Side-chain swaps in a nanobody against a Marinomonas DNA repair methyltransferase

The site on the methylated-DNA--protein-cysteine methyltransferase from Marinomonas posed a mixed chemical problem. Aliphatic side chains and a tryptophan lay among glutamates, a lysine and an arginine, spread over helices and loops. A binder had to cover the greasy patches while leaving charges and backbone polar groups either paired or in water. No binding was measured, and every structure and outcome here came from computational prediction.

Target sequence: MTNQPIDRFKSQVLLILSEIPKGECIAYGELAKLAGFPGYARQVGQLMKNLPKDTKLPWHRVVNAQRRISFAENTDGYLRQKERLEQEGWLIVGTRLTNHTPPSRQKPEQSQ

Starting nanobody: QVQLVESGGGLVQPGGSLRLSCAASGFRLLFSVSTWVRQAPGKGPEWIADIVGGNTSYRDDSTKGRFTISRDNAKNTLYLQMTSLKPEDTALYYCTARRLYVSPYGGPSEYRGPGTQVTVSS

A model of the two together, with the target as the first chain:
């Protein structure tokens, strides 16, 4: 019995993607980690790009580790993702997703 | 509201076994980094094992040989199966969970339960 890692990778990523709640986001690398494939952030991004154009899956809820839209500002991809994120409660400044809630005091700094 | 509640601790003889449970409500453990930690009196907290997605990690080979972390997604419950218990394993055992989603409205991303006591008497 042979399991193909790429088949399991795709199925797990799509499962997690389908379960991201409205108004919430996850980074590509964290999605890969939840799928059981830590270090596969680029492959998650590639899978998102290969989704059918009419997909109902919430690809717009996946962002980079800096909480930014990965598309360059004012490209079609950027505009589509920005619009969907704004409809779900995010404020977008440039490419960055920002909160409505005042920033909490954060002594430890998140890295990459 | 998010809540983590541990159970299954108690008094056990050396060499014995216990299964600890951590029942979660208010979010799904499947979409978090879920961890068992223990703390003996007068000591700092000691990370034991975590599970994220389908992957498990353990503090060291000795821990991996005696302890098994697992998760039941249908019951939204994290487990720690402990065997070959030693007096040195006496501690308060608690679970933590760090959800990996972020929200525009804030809120804590990491939660911890009150713990369950394990006492291994010689």
């Amino acid at each position: 019995m042979t399991n193909q890692p790429i088949d399991r990778f795709k199925s797990q990523v799509l499962l997690i993607l389908s379960e991201i709640p409205k108004g919430e986001c996850i980074a590509y690398g964290e999605l890969a980690k939840l799928a059981g494939f830590p270090g596969y952030a680029r492959q998650v991004g590639q899978l998102m790009k290969n989704l059918p154009k009419d997909t109902k899956l919430p690809w717009h809820r996946v962002v980079n580790a800096q909480r930014r839209i990965s598309f360059a500002e004012n490209t079609d991809g950027y505009l589509r993702q920005k619009e969907r994120l704004e409809q779900e409660g995010w404020l977008i400044v440039g490419t960055r997703l920002t909160n409505h809630t005042p920033p909490s005091r954060q002594k430890p700094e998140q890295s990459q | 509201q998010v809540q983590l509640v541990e159970s299954g601790g108690g008094l056990v003889q050396p060499g014995g076994s216990l299964r600890l449970s951590c029942a979660a409500s208010g979010f799904r453990l499947l979409f978090s980094v879920s961890t068992w930690v223990r703390q003996a009196p007068g000591k700092g907290p000691e990370w034991i094992a975590d599970i994220v997605g389908g992957n498990t990690s353990y503090r060291d080979d000795s821990t991996k040989g005696r302890f098994t972390i697992s998760r039941d997604n249908a019951k939204n419950t994290l487990y720690l199966q402990m065997t070959s218990l030693k007096p040195e394993d006496t501690a308060l055992y608690y679970c933590t969970a760090r959800r990996l989603y972020v929200s525009p409205y804030g809120g804590p991303s990491e939660y911890r339960g009150p713990g369950t006591q394990v006492t291994v008497s010689s």

Residues were numbered sequentially along each chain, not by an antibody scheme. In the starting model, the binder's Arg28 and Phe31 in CDR1 met the target around Glu19, Val52 in CDR2 rested against target Lys33, and CDR3 stretched from target Leu34 past Cys25 to Trp90. Each mutant was made from and compared with the parent sequence, meaning the best design up to that point. All swaps were in the binder.

For this binder, Val102→Glu in CDR3 was predicted to be binding-neutral. Valine had lain against target Cys25 and Trp90. Glutamate gave up that packing for a salt bridge to target Arg67 and kept the backbone hydrogen bond to Cys25. The trade appeared to be even, and valine stayed.

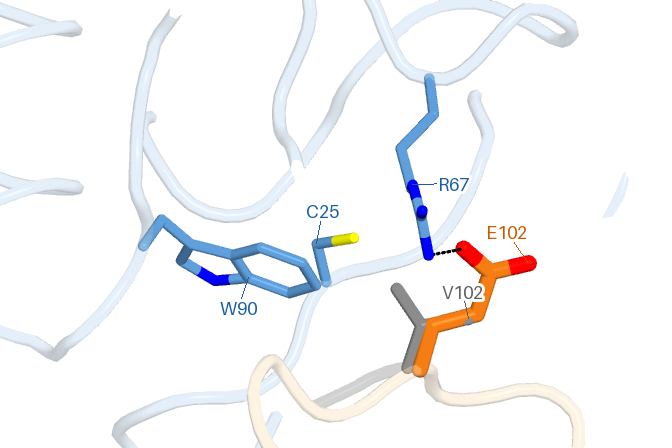
Val102→Glu, with the old side chain in gray, the new one in orange and target Cys25, Arg67 and Trp90 in blue. Here and below, any dashes link polar atoms that lie close in one sampled model; the description keeps to bonds found in a majority of the models.

Against the target, Tyr101→Leu in CDR3 made for a far better predicted binder. Tyrosine had contacted target Ile20, Pro21, Glu24 and Ile26, and leucine kept all of these except Ile20. No new contact explained the gain, though the smaller side chain may have seated more easily than a rigid aromatic ring. This mutant became the parent sequence.

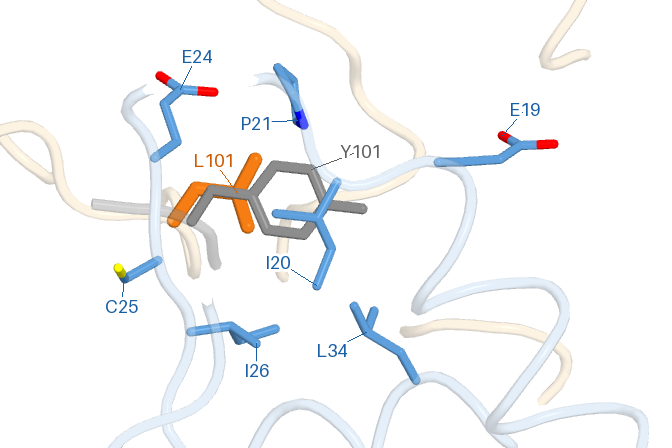
Tyr101→Leu beside target Ile20, Pro21, Glu24 and Ile26.

In terms of modelled binding, Leu30→Met + Gly54→Ser + Pro104→Ala + Tyr105→Lys made the binder superior to the parent sequence. In CDR1, Met30 settled against target Glu19, which leucine had only grazed, while Ser54 in CDR2 made no lasting contact. In CDR3, Ala104 kept proline's packing against target Gly89 and Trp90, but its backbone hydrogen bond went to target Gly23 instead of His100. Lys105 lost tyrosine's contact with target His100 and just brushed Asn99. Alanine has the backbone NH that proline lacks, which may have helped, but no swap was tested alone. All four were carried forward.

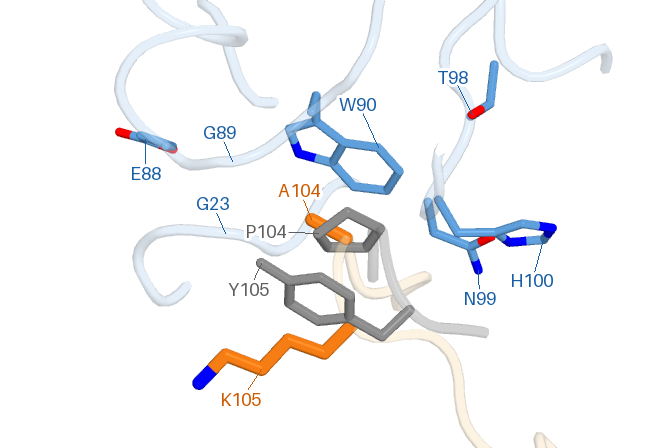
Pro104→Ala + Tyr105→Lys near target Gly23, Gly89, Trp90, Asn99 and His100.

The computed consequence of Arg28→Asn + Met30→Leu + Gly53→Ala + Leu101→Phe was weakened binding. Target Glu19 lost both its salt bridge to binder Arg28 and its contact with Met30. Ala53 in CDR2 pressed against target Leu34 and Phe101 reached target Ile20 and Pro21, while binder Phe31 came away from Ile20 and Leu34. The added bulk may have displaced Phe31, although the lost charge pair could also have contributed.

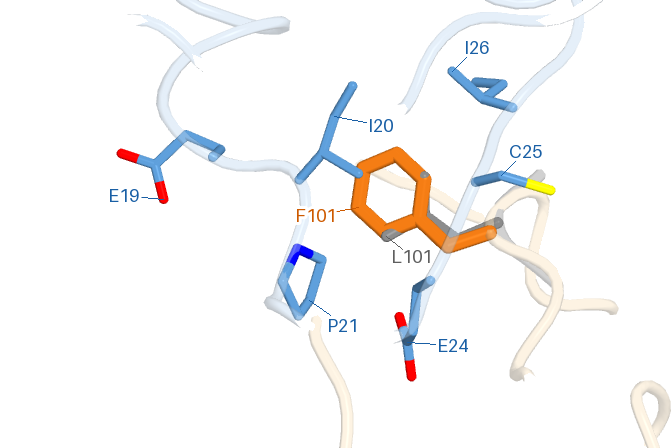
Leu101→Phe beside target Ile20, Pro21, Glu24 and Ile26.

For the Ser103→Tyr mutant, binding was expected to be weaker than that of the parent sequence. Either residue at this CDR3 position lay against target Glu24, but with tyrosine the salt bridge from binder Arg99 to that glutamate disappeared. The ring presumably disturbed the arrangement around Glu24 without adding a contact in return.

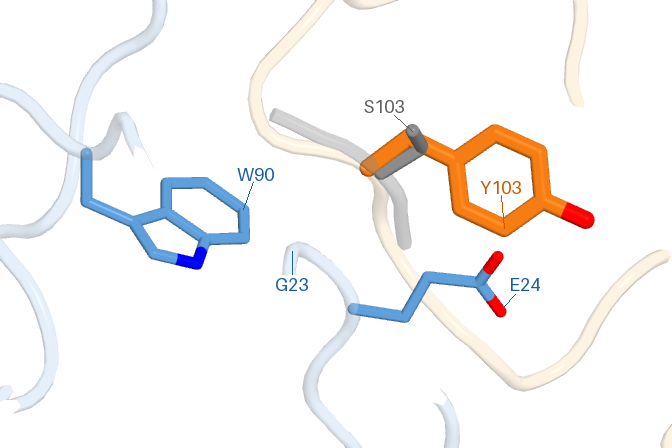
Ser103→Tyr with target Gly23, Glu24 and Trp90.

For this binder, Asn55→Ile + Thr56→Pro + Val102→Thr + Lys105→Arg was modelled as neutral. In CDR2, Ile55 gained a contact with target Gly36, while Pro56 stayed off the target, as did Arg105 in CDR3. Thr102, close to valine in shape, lost the packing against target Cys25 but retained the backbone bond to it and the contacts with Arg67 and Trp90. The parent sequence was kept.

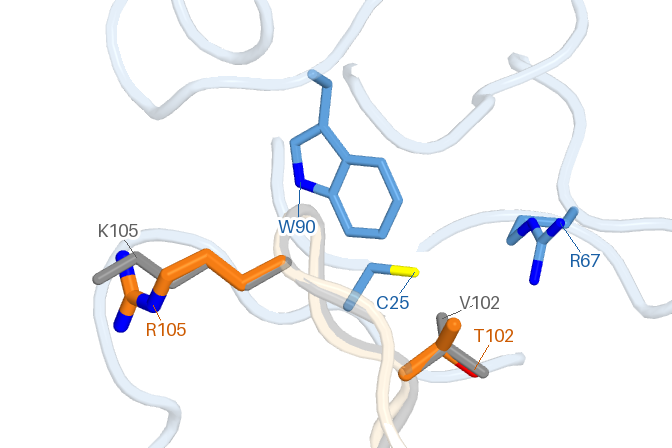
Val102→Thr + Lys105→Arg with target Cys25, Arg67 and Trp90.

Against the target, Gly53→Leu + Ser54→Gly + Arg98→Pro + Leu101→Phe made for a far worse binder in the prediction. The nanobody could not be placed reliably, so there were no new contacts to interpret. Binder Arg98 had sat near the like charge of target Lys33, but any relief was apparently outweighed. Proline may have distorted CDR3, or the larger residues at binder positions 53 and 101 may have fitted poorly.

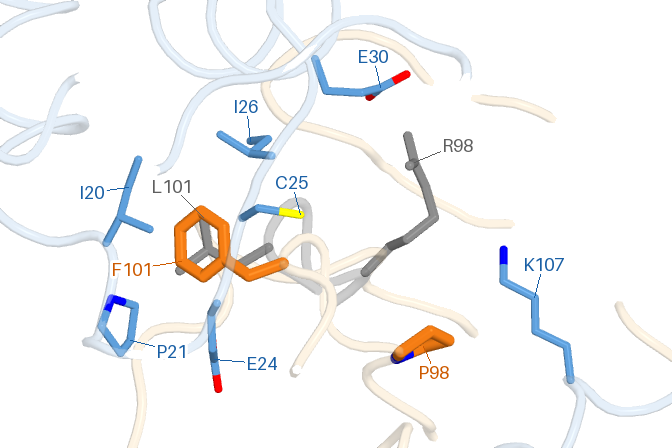
Leu101→Phe + Arg98→Pro with target Ile20, Pro21, Glu24, Ile26 and Glu30.

In terms of predicted binding, Val52→Arg + Val102→Tyr + Ser103→Arg + Ala104→Val left the binder on par with the parent sequence. Arg52 formed a salt bridge with target Glu30 but approached the positive Lys33. Tyr102 left target Trp90 for Val63 and a hydrogen bond to the Ala65 backbone. Arg103 stayed against target Glu24, and Val104 added a backbone hydrogen bond to target Asn99. Elsewhere, binder Arg98 escaped its repulsion and Arg99 lost its salt bridge. Gains and losses seemed to cancel, and nothing was adopted.

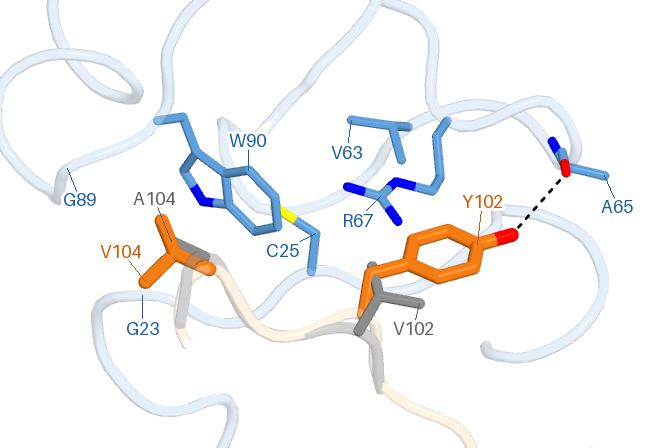
Val102→Tyr + Ala104→Val among target Gly23, Cys25, Val63, Ala65, Arg67 and Trp90.

The modelled consequence of Leu101→Asp was preserved binding. Aspartate gave up leucine's packing against target Glu24 and Ile26 and put a negative charge near Glu24. In possible compensation, binder Arg28 gained a hydrogen bond to the target Glu19 backbone, and binder Phe31 reached target Pro21. This suggested that leucine's advantage over tyrosine owed more to size than to hydrophobic contact. Leucine remained.

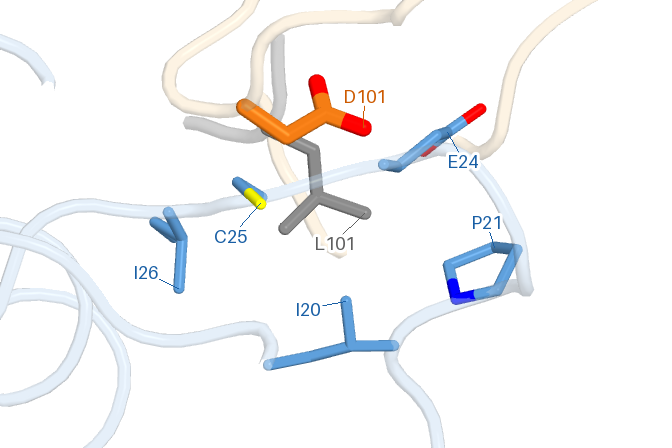
Leu101→Asp beside target Pro21, Glu24 and Ile26.

For the Phe31→Ile mutant, expected binding was far weaker than that of the parent sequence. Phenylalanine had spanned target Glu19, Ile20 and Leu34. Isoleucine no longer reached Ile20, and binder Leu101 picked up that contact without rescuing the result. A short, branched side chain probably could not cover this patch as the flat ring did.

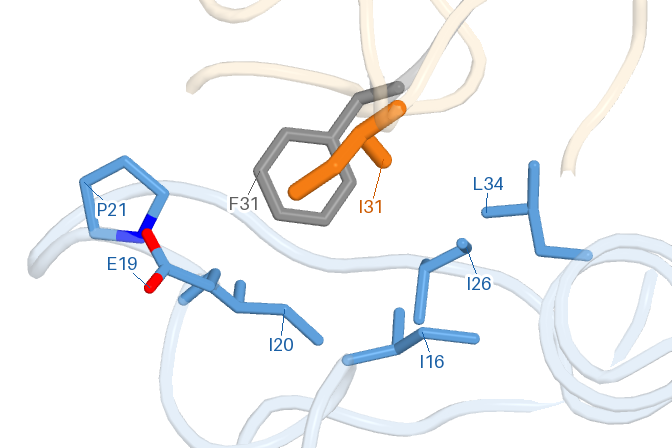
Phe31→Ile with target Ile16, Glu19, Ile20 and Leu34.

For this binder, Arg98→Lys + Leu100→Asp + Ser103→Gly + Ala104→Gly, all in CDR3, was predicted to hinder binding severely. Leu100 had covered target Glu30 and Leu34. Aspartate paired with target Lys33, but it abandoned Leu34 and faced the like charge of Glu30. Lys98 found no stable partner, Gly103 only skimmed the surface, and Gly104 kept its backbone bond while losing target Gly89 and Trp90. Lost packing, repulsion and a floppier loop were all plausible causes.

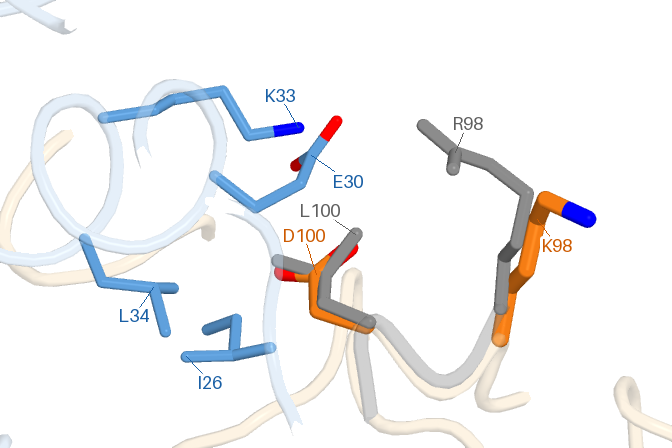
Leu100→Asp + Arg98→Lys near target Ile26, Glu30, Lys33 and Leu34.

Against the target, Gly53→Ile + Ser54→Trp + Val102→Leu + Ala104→Met made for a much worse modelled binder. Ile53 reached target Ile16 and Leu34, and Trp54 lay across target Gln12, Leu15 and Ala35. Leu102 matched valine's contacts, and Met104 extended to target Glu88. However, binder Val52 left target Lys33, and binder Arg99 lost its salt bridge. The broader footprint may have come at the cost of the original seating.

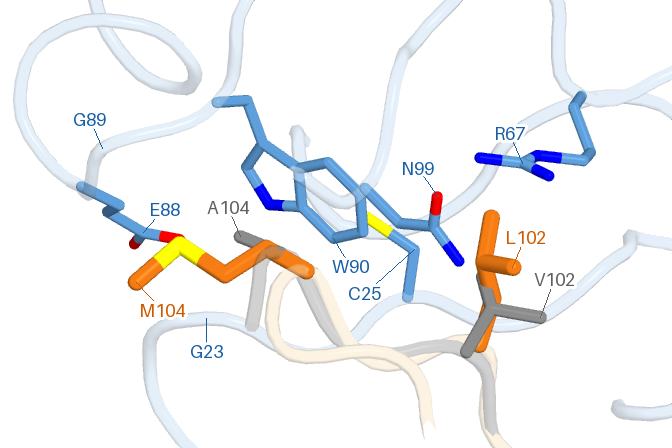
Ala104→Met + Val102→Leu with target Gly23, Cys25, Arg67, Glu88 and Trp90.

In terms of computed binding, Gly53→Ile alone made the binder far inferior to the parent sequence. Isoleucine leaned on target Leu34, which glycine had scarcely reached, and binder Val52 again lost target Lys33. This swap was therefore enough to cause a large loss. CDR2 probably needed glycine's small size or backbone freedom here.

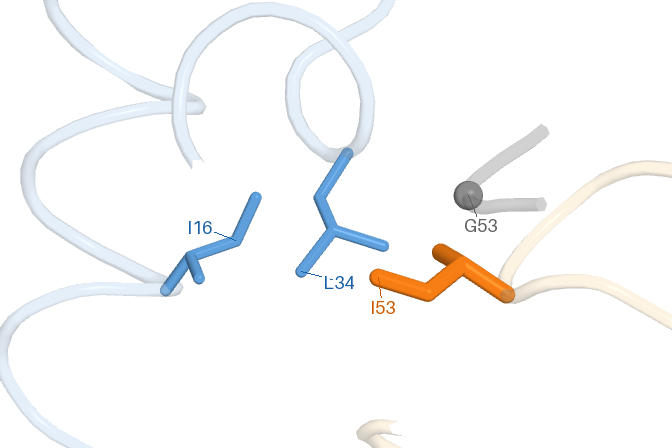
Gly53→Ile beside target Ile16 and Leu34.

The predicted consequence of Arg99→His + Leu101→Tyr + Val102→Trp + Ala104→Tyr was greatly weakened binding. His99 lost the salt bridge to target Glu24, and Tyr101 touched the same residues as leucine. Trp102 spread onto target Ala27, Val63 and Ala65, and Tyr104 added packing against target Gly23, with the backbone bonds intact. Restoring Tyr101 reversed an earlier large gain and was a likely contributor, though its share could not be separated.

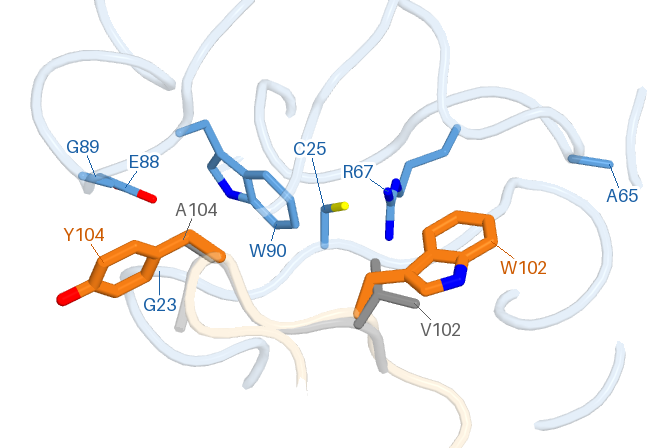
Val102→Trp + Ala104→Tyr among target Gly23, Cys25, Ala65, Arg67 and Trp90.

For the Val33→Thr + Ser54→Gly + Asn55→Ile + Ser57→Thr mutant, binding was expected to match that of the parent sequence. Binder position 33 in CDR1 and positions 54 and 57 in CDR2 had no persistent contact before or after. Ile55 gained target Gly36 and Pro38, while binder Met30 slipped off target Glu19. These peripheral changes seemed to matter little and were not kept.

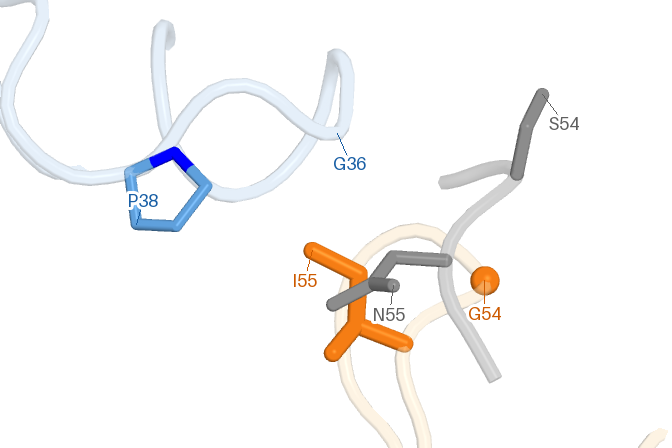
Asn55→Ile + Ser54→Gly near target Gly36 and Pro38.

For this binder, Gly53→Trp + Arg98→Asn + Leu101→Phe + Ser103→Asp strongly hindered predicted binding. Trp53 hydrogen-bonded to target Gln12 and covered Leu15, Ile16 and Leu34, and Phe101 added target Ile20 and Pro21. Binder Phe31 again lost Ile20 and Leu34, as though crowded out, and Met30 lost target Glu19. Asn98 removed the repulsion with target Lys33, but Asp103 introduced one with target Glu24.

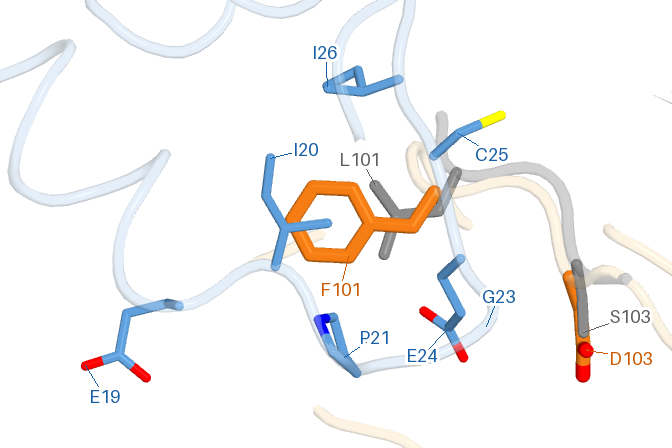
Leu101→Phe + Ser103→Asp with target Ile20, Pro21, Glu24 and Ile26.

Against the target, Gly106→His in CDR3 made for a worse predicted binder. Histidine rested on target Asn99, which glycine had only brushed. That contact did not explain the loss, which may have reflected reduced backbone freedom.

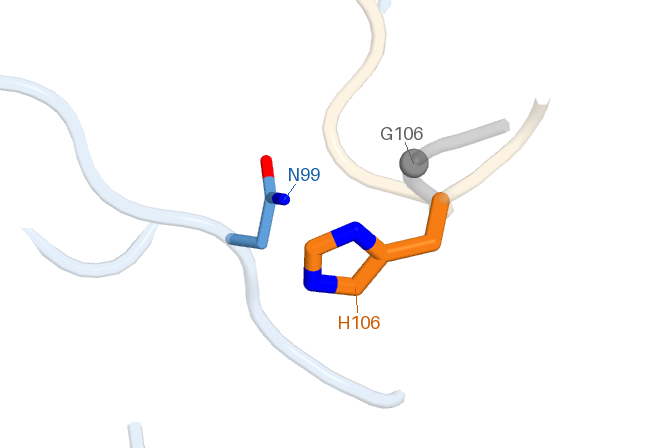
Gly106→His beside target Asn99.

The best design overall carried Leu30→Met + Gly54→Ser + Tyr101→Leu + Pro104→Ala + Tyr105→Lys. It was predicted to bind far better than the starting nanobody, with a confidently modelled interface.

Final sequence: QVQLVESGGGLVQPGGSLRLSCAASGFRLMFSVSTWVRQAPGKGPEWIADIVGSNTSYRDDSTKGRFTISRDNAKNTLYLQMTSLKPEDTALYYCTARRLLVSAKGGPSEYRGPGTQVTVSS

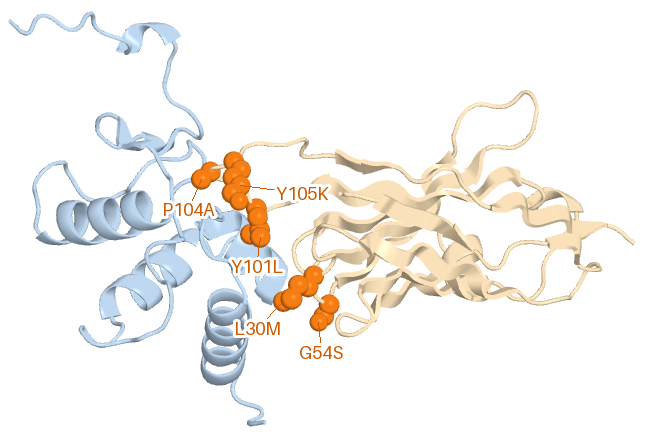
The final complex, with the target in pale blue, the binder in pale orange and side chains that differ from the start as orange spheres.

The predictions favored a CDR3 that bonded backbone to backbone with the target, from binder Val102 to target Cys25 and from binder Ala104 to target Gly23, with both residues against target Trp90. Binder position 102 also accepted glutamate and, alongside other swaps, threonine or tyrosine. Position 101 did best with a compact, nonaromatic residue, leucine or aspartate, whereas position 31 strongly preferred phenylalanine to isoleucine over target Ile20 and Leu34. Binder Leu100 added hydrophobic cover, and Arg28 and Arg99 paired with target Glu19 and Glu24, although none of these three was swapped alone.

The predictions argued against an aromatic ring at binder position 101, tyrosine at 103, histidine in place of Gly106 and bulk in place of Gly53. Extra contacts were a poor guide, and the models favored keeping the binder's Phe31, Val52 and CDR3 backbone seated over reaching for more surface.